# Designing a minibinder for ribosomal protein uL14c

The target is large ribosomal subunit protein uL14c from seed plants (Spermatophyta).

Target sequence: MIQPQTHLNVADNSGARELMCIRIIGASNRRYAHIGDVIVAVIKDAVPNMPLERSEVVRAVIVRTCKELKRDNGMIIRYDDNAAVVIDQEGNPKGTRVFGAIARELRQFNFTKIVSLAPEVL

Starting binder sequence: DDDDDDKFTVTEVDEYYDEDGNLVLIYALKDEDGNPVRYFRVTFDEDDNILAMRSSSKTADSEEELSNIEFELIEQ

The predicted pose of the binder on its target:
């Protein structure tokens, strides 16, 4: 579902509002990005007068996806959108807040700072 | 949906390995007429980790000008 050219909502207050995926990192044998994957993306829309501007390239981690996720207990979960959080080279969020629900699997992928900022972890 | 906000596209315009064996990809950000308005150069190691991301501040008119483009490190 999430692949190059896919548009993503930004689930943080970094200043970016919408991204477009360019490349999926570490997925040379996979065609799609999943929860917890890092992507290279370009900013399609941004809040004015903030450091992140439209047309800039950023790293982001996938925190929600519209694709159905089957969990070990047999439950199927699906989010309302495809969303990402903008991160730095170390994997820390650039923003100070995360908006909306994010997948609990992010804790297992060591994005614990992002999880701590989320209002809801599903 | 405003007509002028989301009209740029991004395409890969060059791919090569540097002297250390790292993969270098150059992307062009193009306006709605297909003209390149910005370039990104992304360097990956053999494990597909990002080593560097750089962008141009200068528009180029043709592929022949790729060698003349100055890239600046994106602070991440």
């Amino acid at each position: 579902m999430i692949q190059p050219q896919t548009h993503l909502n930004v689930a943080d207050n970094s200043g970016a509002r919408e991204l477009m995926c360019i490349r999926i990192i570490g997925a040379s044998n996979r065609r799609y990005a999943h929860i917890g994957d890092v992507i290279v993306a370009v900013i399609k829309d941004a809040v004015p007068n903030m450091p992140l501007e439209r047309s800039e390239v950023v790293r982001a981690v996938i925190v929600r996806t519209c694709k159905e996720l089957k969990r070990d207990n047999g439950m199927i979960i699906r989010y309302d959108d495809n969303a990402a959080v903008v991160i730095d080279q170390e994997g820390n969020p650039k923003g100070t807040r995360v908006f909306g629900a994010i997948a609990r699997e992010l804790r297992q992928f060591n994005f614990t700072k992002i999880v701590s900022l989320a209002p809801e972890v599903l | 949906d405003d007509d002028d906000d989301d009209k740029f596209t991004v395409t890969e315009v060059d791919e090569y390995y540097d002297e250390d064996g790292n993969l270098v990809l150059i992307y062009a950000l193009k306006d709605e007429d297909g003209n390149p308005v910005r370039y990104f150069r992304v360097t990956f190691d053999e494990d597909d980790n990002i080593l560097a991301m750089r962008s141009s501040s200068k528009t180029a008119d043709s592929e022949e000008e790729l060698s003349n483009i100055e890239f600046e490190l994106i602070e991440q």

Every structure and binding outcome described here is predicted by computation rather than measured.

## Variant 1

I'm curious: does changing the binder's leucine 29 to glutamate and phenylalanine 44 to glutamine leave the target bound more firmly?

Prediction: No, far less firmly, so the starting binder remains the working design. Its Leu29 rests against target Ser55, and its Phe44 against target Arg23 and Ile25. The variant has no reliable bound arrangement, perhaps because polar side chains replace this nonpolar packing poorly.

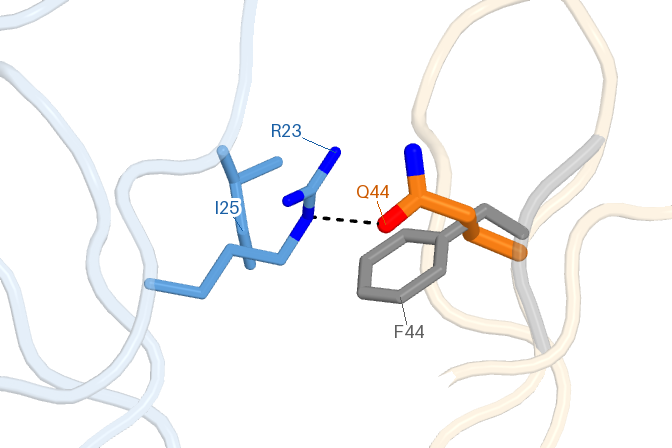
Binder phenylalanine 44 to glutamine, with the old side chain gray, the new one orange, and target Arg23 and Ile25 blue. Each close-up shows one of several predicted models, with close polar atoms joined by dashes; the text counts only contacts that most of the models share.

## Variant 2

Does the variant with arginine 38 to isoleucine and phenylalanine 40 to arginine hold the target more tightly?

Prediction: Seemingly not; its grip loosens greatly. On the working design's third strand, Arg38 hydrogen-bonds to target Ser55 and Phe40 covers target Val42 and Val57. The variant cannot be placed with confidence. Removing a hydrogen bond and putting a charge against valines could both contribute.

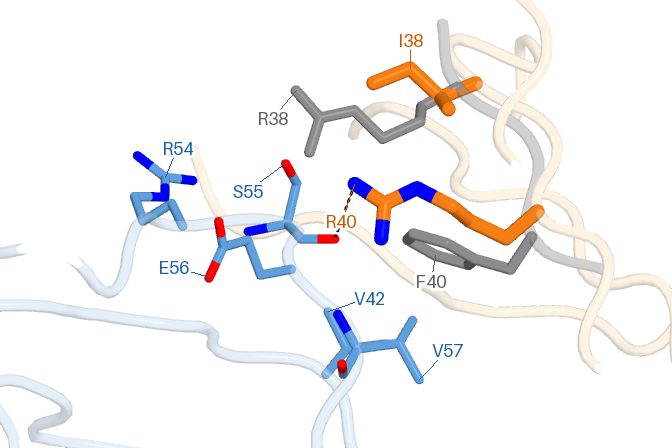
Binder phenylalanine 40 to arginine and arginine 38 to isoleucine, with target Val42, Ser55 and Val57.

## Variant 3

Assuming a binder with aspartate 6 to glycine and valine 42 to leucine were built, would it beat the working design at binding?

Prediction: Most likely, yes, and both substitutions carry forward. Binder Asp6, in a loop, lies near the similarly negative target Glu18, whereas glycine makes no lasting contact. On the third strand, leucine just reaches target Val40, where valine had no steady partner. Relief of repulsion may combine with a little extra packing.

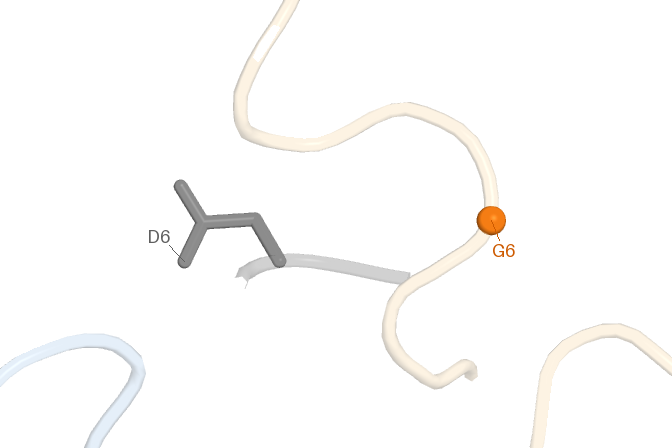
Binder aspartate 6 to glycine, with the old binder overlaid on the new pose and no target residue near enough to draw.

## Variant 4

Is complex formation favoured or disfavoured by changing binder aspartate 5 to phenylalanine, leucine 29 to methionine, phenylalanine 40 to tyrosine and aspartate 48 to glycine?

Prediction: Favoured, and this becomes the working design. Three substitutions surround target Ser55: Phe5 adds packing that aspartate lacked, Met29 preserves leucine's contact, and Tyr40 hydrogen-bonds to its backbone while staying against target Val57. In a binder loop, Gly48 gives up aspartate's salt bridge to target Arg23 but bonds backbone to backbone with target Gly26.

Binder Asp3 also gains a salt bridge to target Arg54, and binder Gly6 and Val10 gain backbone hydrogen bonds to target Arg54 and Gln5, respectively. Together, the gains seem to outweigh the missing bridge and some lost packing on target Ile25 and Arg59.

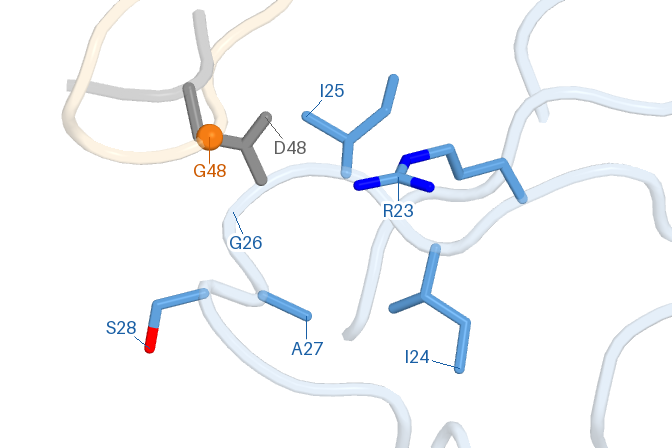
Binder aspartate 48 to glycine, beside the target stretch from Arg23 to Ser28.

## Variant 5

Should lysine 7 to aspartate with isoleucine 50 to leucine be considered a gain-of-binding variant?

Prediction: Yes, it gains binding, and both loop substitutions are kept. Binder Lys7 only grazes target Arg54, while Asp7 forms a salt bridge with target Lys44. Binder Leu50 retains packing on target Ile25 and adds Arg59, which binder Met53 releases. An acid plausibly suits this positive patch, though leucine may share the credit.

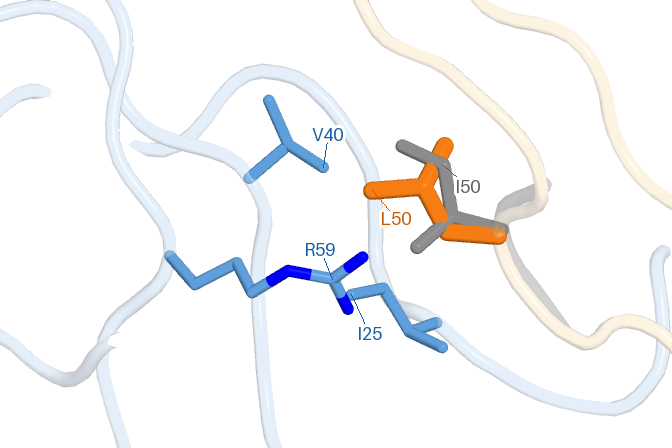
Binder isoleucine 50 to leucine, with target Ile25, Val40 and Arg59.

## Variant 6

Would I regret ordering a binder with serine 55 to isoleucine and glutamate 64 to leucine?

Prediction: Not really; binding is about unchanged, and neither substitution is kept. Neither original residue steadily contacts the target. Ile55, on the binder's fourth strand, merely brushes target Ser55 and Glu56, and binder Leu64 stays out of contact.

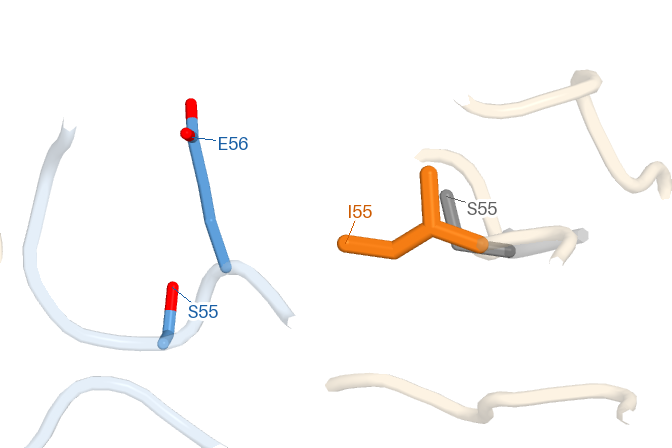
Binder serine 55 to isoleucine, with target Ser55 and Glu56.

## Variant 7

I'd appreciate your insight: do phenylalanine 8 to glutamine and glutamine 76 to serine give the binder a firmer hold?

Prediction: No, a weaker one. Binder Phe8 nestles among target Val42, Lys44, Arg54 and Ser55; glutamine keeps only the backbone hydrogen bond to Lys44. Neighbouring binder Gly6 and Asp7 lose their polar links, and Ser76 only skims target Gln89, where glutamine packed. New packing elsewhere apparently cannot make up for these losses, of which the ring is probably the largest.

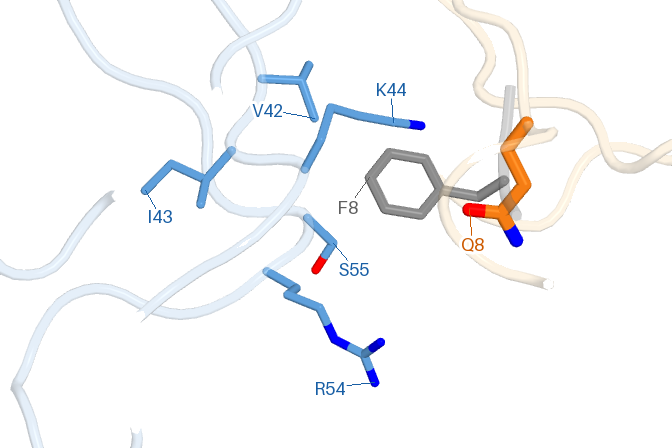
Binder phenylalanine 8 to glutamine, with target Val42, Lys44, Arg54 and Ser55.

## Variant 8

Does the binder hold on more tightly with aspartate 7 to tryptophan, leucine 25 to aspartate, arginine 38 to glutamine and phenylalanine 44 to threonine?

Prediction: Seemingly not; its grip loosens sharply. In the working design, Asp7 pairs with target Lys44, Arg38 hydrogen-bonds to target Ser55, and Leu25 and Phe44 lie against target Arg23. With all of them replaced, no dependable pose emerges and the blame cannot be apportioned.

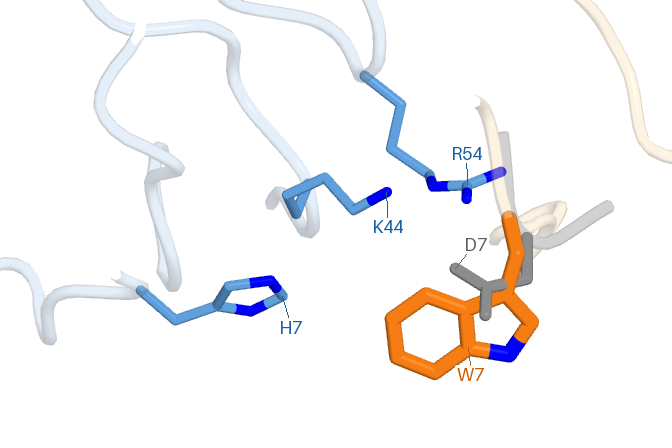
Binder aspartate 7 to tryptophan, overlaid on the earlier design's pose, with target His7, Lys44 and Arg54.

## Variant 9

If a variant with tyrosine 40 to leucine and methionine 53 to tryptophan were built, would it outbind the working design?

Prediction: Probably not; it would fall far short. Binder Leu40 still meets target Val57 but lacks tyrosine's hydrogen bond to target Ser55. On the fourth strand, Trp53 extends methionine's contact with target Val40 to Val57, Val58 and Arg59. However, binder Leu50 loses its packing on target Arg59, as does binder Gln76 on target Gln89. The bulky ring may displace useful contacts, and the lost bond may matter too.

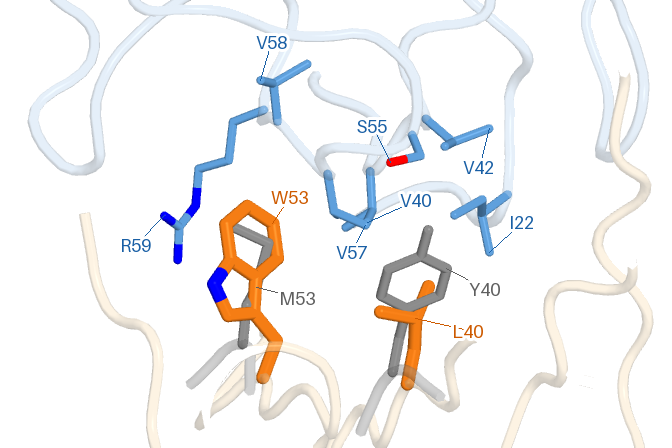
Binder methionine 53 to tryptophan and tyrosine 40 to leucine, with target Val40, Ser55, Val57 and Arg59.

## Variant 10

Is complex formation favoured or disfavoured by changing binder tyrosine 27 to phenylalanine, leucine 50 to tyrosine, isoleucine 74 to threonine and glutamate 75 to valine?

Prediction: Strongly disfavoured. Binder Tyr50 trades target Ile25 for Gln89, while Phe27 keeps target Ile22 and adds Arg23. Binder Thr74 lets go of target Val57, and position 75 remains unengaged. The pose shifts, creating salt bridges to target Arg23 but costing contacts made by binder Val10, Phe44 and Gly48. One possibility is that tyrosine fits leucine's site poorly.

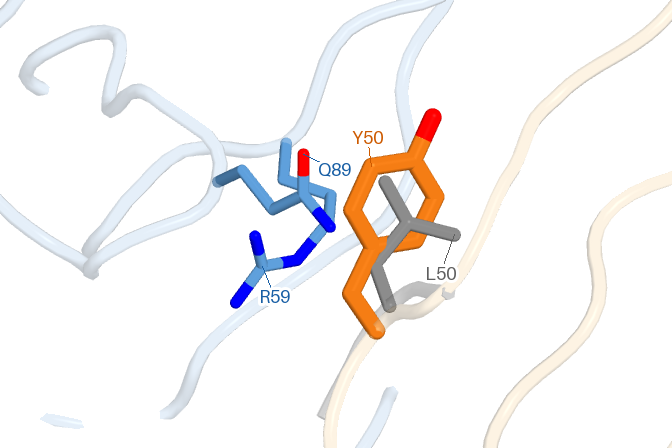
Binder leucine 50 to tyrosine, with target Arg59 and Gln89 and the old binder overlaid on the new pose.

## Variant 11

Should phenylalanine 44 to lysine with isoleucine 74 to valine count as a gain-of-binding variant?

Prediction: No, it loses binding heavily. Binder Lys44 abandons the ring's packing on target Arg23, and the shorter Val74 scarcely reaches target Val57. Binder Gly48, Leu50 and Met53 also lose contacts. Swapping an aromatic ring for a positive charge near arginine seems the likelier cause.

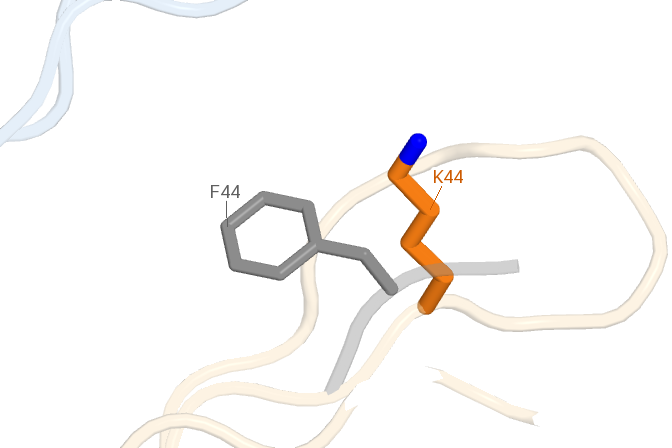
Binder phenylalanine 44 to lysine, with the old binder overlaid on the new pose and no target residue near enough to draw.

## Variant 12

Is a binder with arginine 38 to lysine and aspartate 47 to threonine something I'd regret ordering?

Prediction: Not really; binding is much the same, and the working design stands. Binder Lys38 still hydrogen-bonds to target Ser55, though without arginine's bond to its backbone. Binder Asp47 lightly touches target Gly26 and Ala27, whereas threonine bonds backbone to backbone with Ala27. These small changes may cancel.

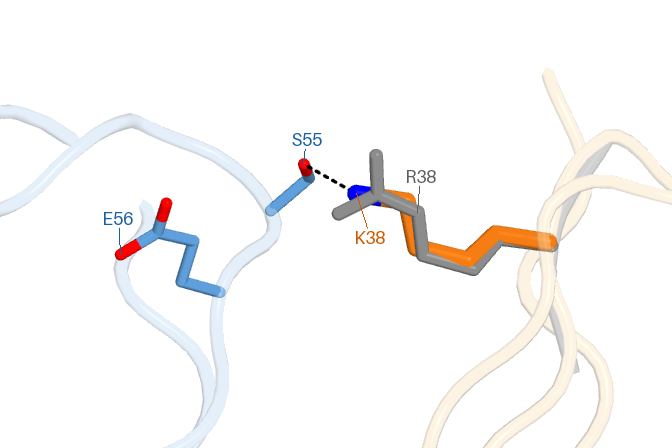
Binder arginine 38 to lysine, with target Ser55 and Glu56.

## Variant 13

I'm curious: would changing binder aspartate 1 to alanine and glutamate 75 to lysine leave the target bound more firmly?

Prediction: No, about as firmly, so neither is adopted. Alanine drops a glancing contact with target Arg54, and lysine picks one up with target Lys94. Such faint contacts at the binder's ends probably matter little.

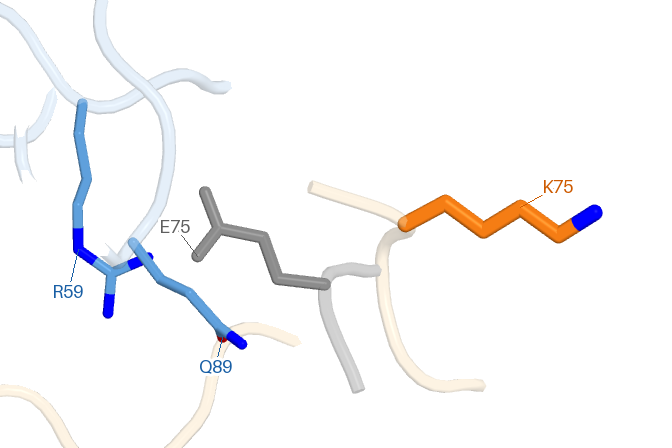
Binder glutamate 75 to lysine, with target Arg59 and Gln89.

## Variant 14

Does the binder grip more tightly with arginine 54 to tyrosine, serine 55 to isoleucine, lysine 58 to leucine and isoleucine 74 to valine?

Prediction: Seemingly yes, and all four enter the working design. Binder positions 54 and 58 have no steady contact before or after. Ile55 newly brushes target Ser55, Glu56 and Val57, while Val74 touches that valine less than isoleucine did. These contacts do not explain the gain, and Ile55 brought no evident benefit in variant 6. The effect may be indirect, since binder Phe5 gains packing on target Arg54, and binder Tyr40 on target Val42 and Ser55.

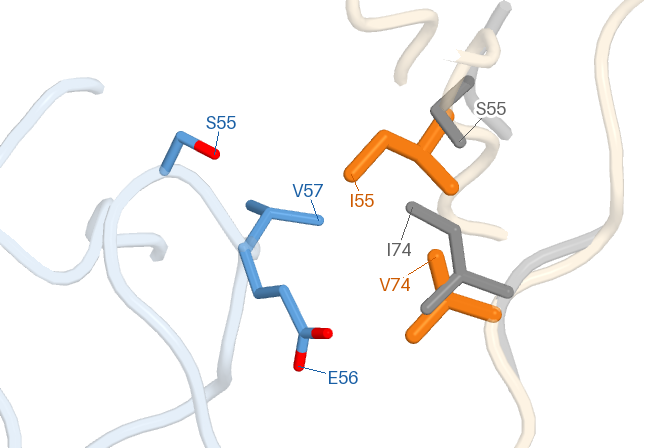
Binder serine 55 to isoleucine and isoleucine 74 to valine, with target Ser55, Glu56 and Val57.

## Variant 15

Assuming a variant with aspartate 47 to methionine and methionine 53 to tryptophan were built, would it bind better than the working design?

Prediction: Probably not; it would fall far behind. Binder position 47 only skims target Gly26 and Ala27 either way. Binder Met53 spans target Val40, Val57 and Val58, but tryptophan retains only Val57, and binder Tyr40 and Leu50 lose packing. Together with variant 9, this suggests that flexible methionine fits where a large rigid ring struggles, though tryptophan is never tested alone.

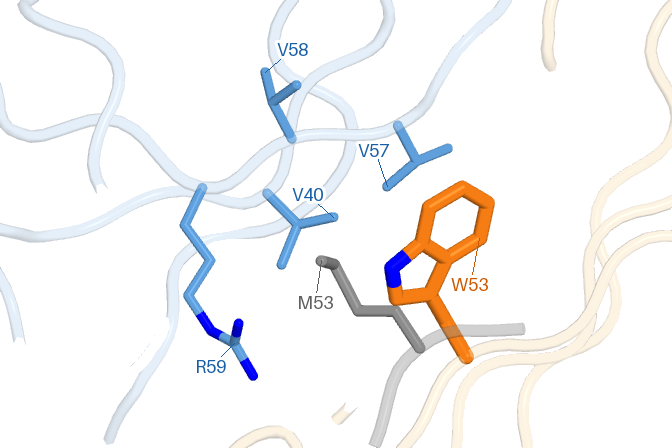
Binder methionine 53 to tryptophan, with target Val40, Val57, Val58 and Arg59.

## Variant 16

Is complex formation favoured or disfavoured by changing binder threonine 43 to isoleucine and glutamate 64 to leucine?

Prediction: Neither; formation is essentially unaffected, and the working design stays. Position 43, on the third strand, and position 64, in a loop, make no lasting target contact before or after, which probably explains the result.

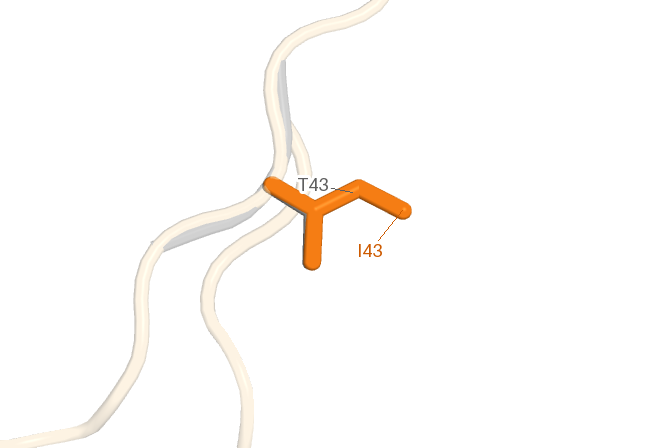
Binder threonine 43 to isoleucine, with no target residue near enough to draw.

## What this target wants

Variant 14 is the best design overall and inherits the substitutions of variants 3, 4 and 5. It is predicted to bind far better than the starting binder, with a confidently modelled interface.

Final binder sequence: DDDDFGDFTVTEVDEYYDEDGNLVLIYAMKDEDGNPVRYYRLTFDEDGNLLAMYISSLTADSEEELSNIEFELVEQ

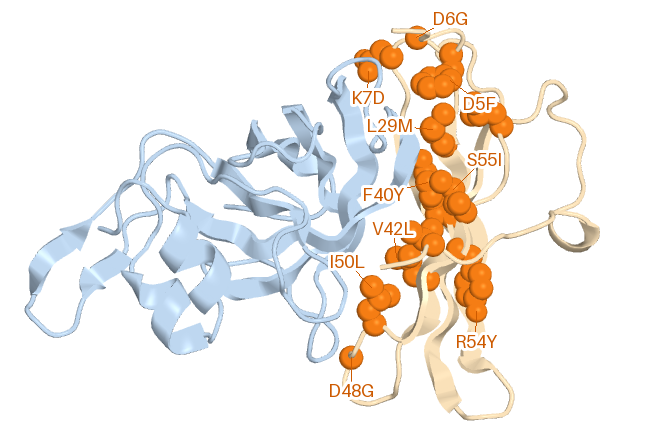
The final complex, with the target pale blue, the binder pale orange and side chains that differ from the start as orange spheres.

The predictions favour aromatic binder residues at three sites: Phe8 among target Val42, Lys44, Arg54 and Ser55; Tyr40 over target Val42 and Val57, hydrogen-bonded to the Ser55 backbone; and Phe44 against target Arg23. They also favour moderately sized nonpolar side chains: binder Val10 on target Met20, Ile22 and Val42; binder Leu50 on target Ile25, Val40 and Arg59; and binder Met53 on target Val40, Val57 and Val58.

Around these, the favoured binder has Phe5 against target Arg54 and Ser55, glycines at 6 and 48 making backbone hydrogen bonds, an acid at 7 for target Lys44, and arginine or lysine at 38 for target Ser55.

Because the substitutions come in groups, individual preferences remain inferences. With that caution, the predictions argue against polar replacements at binder positions 8 and 44, arginine or leucine at 40, bulky rings at 50 and 53, and acids at 6, 25 and 29.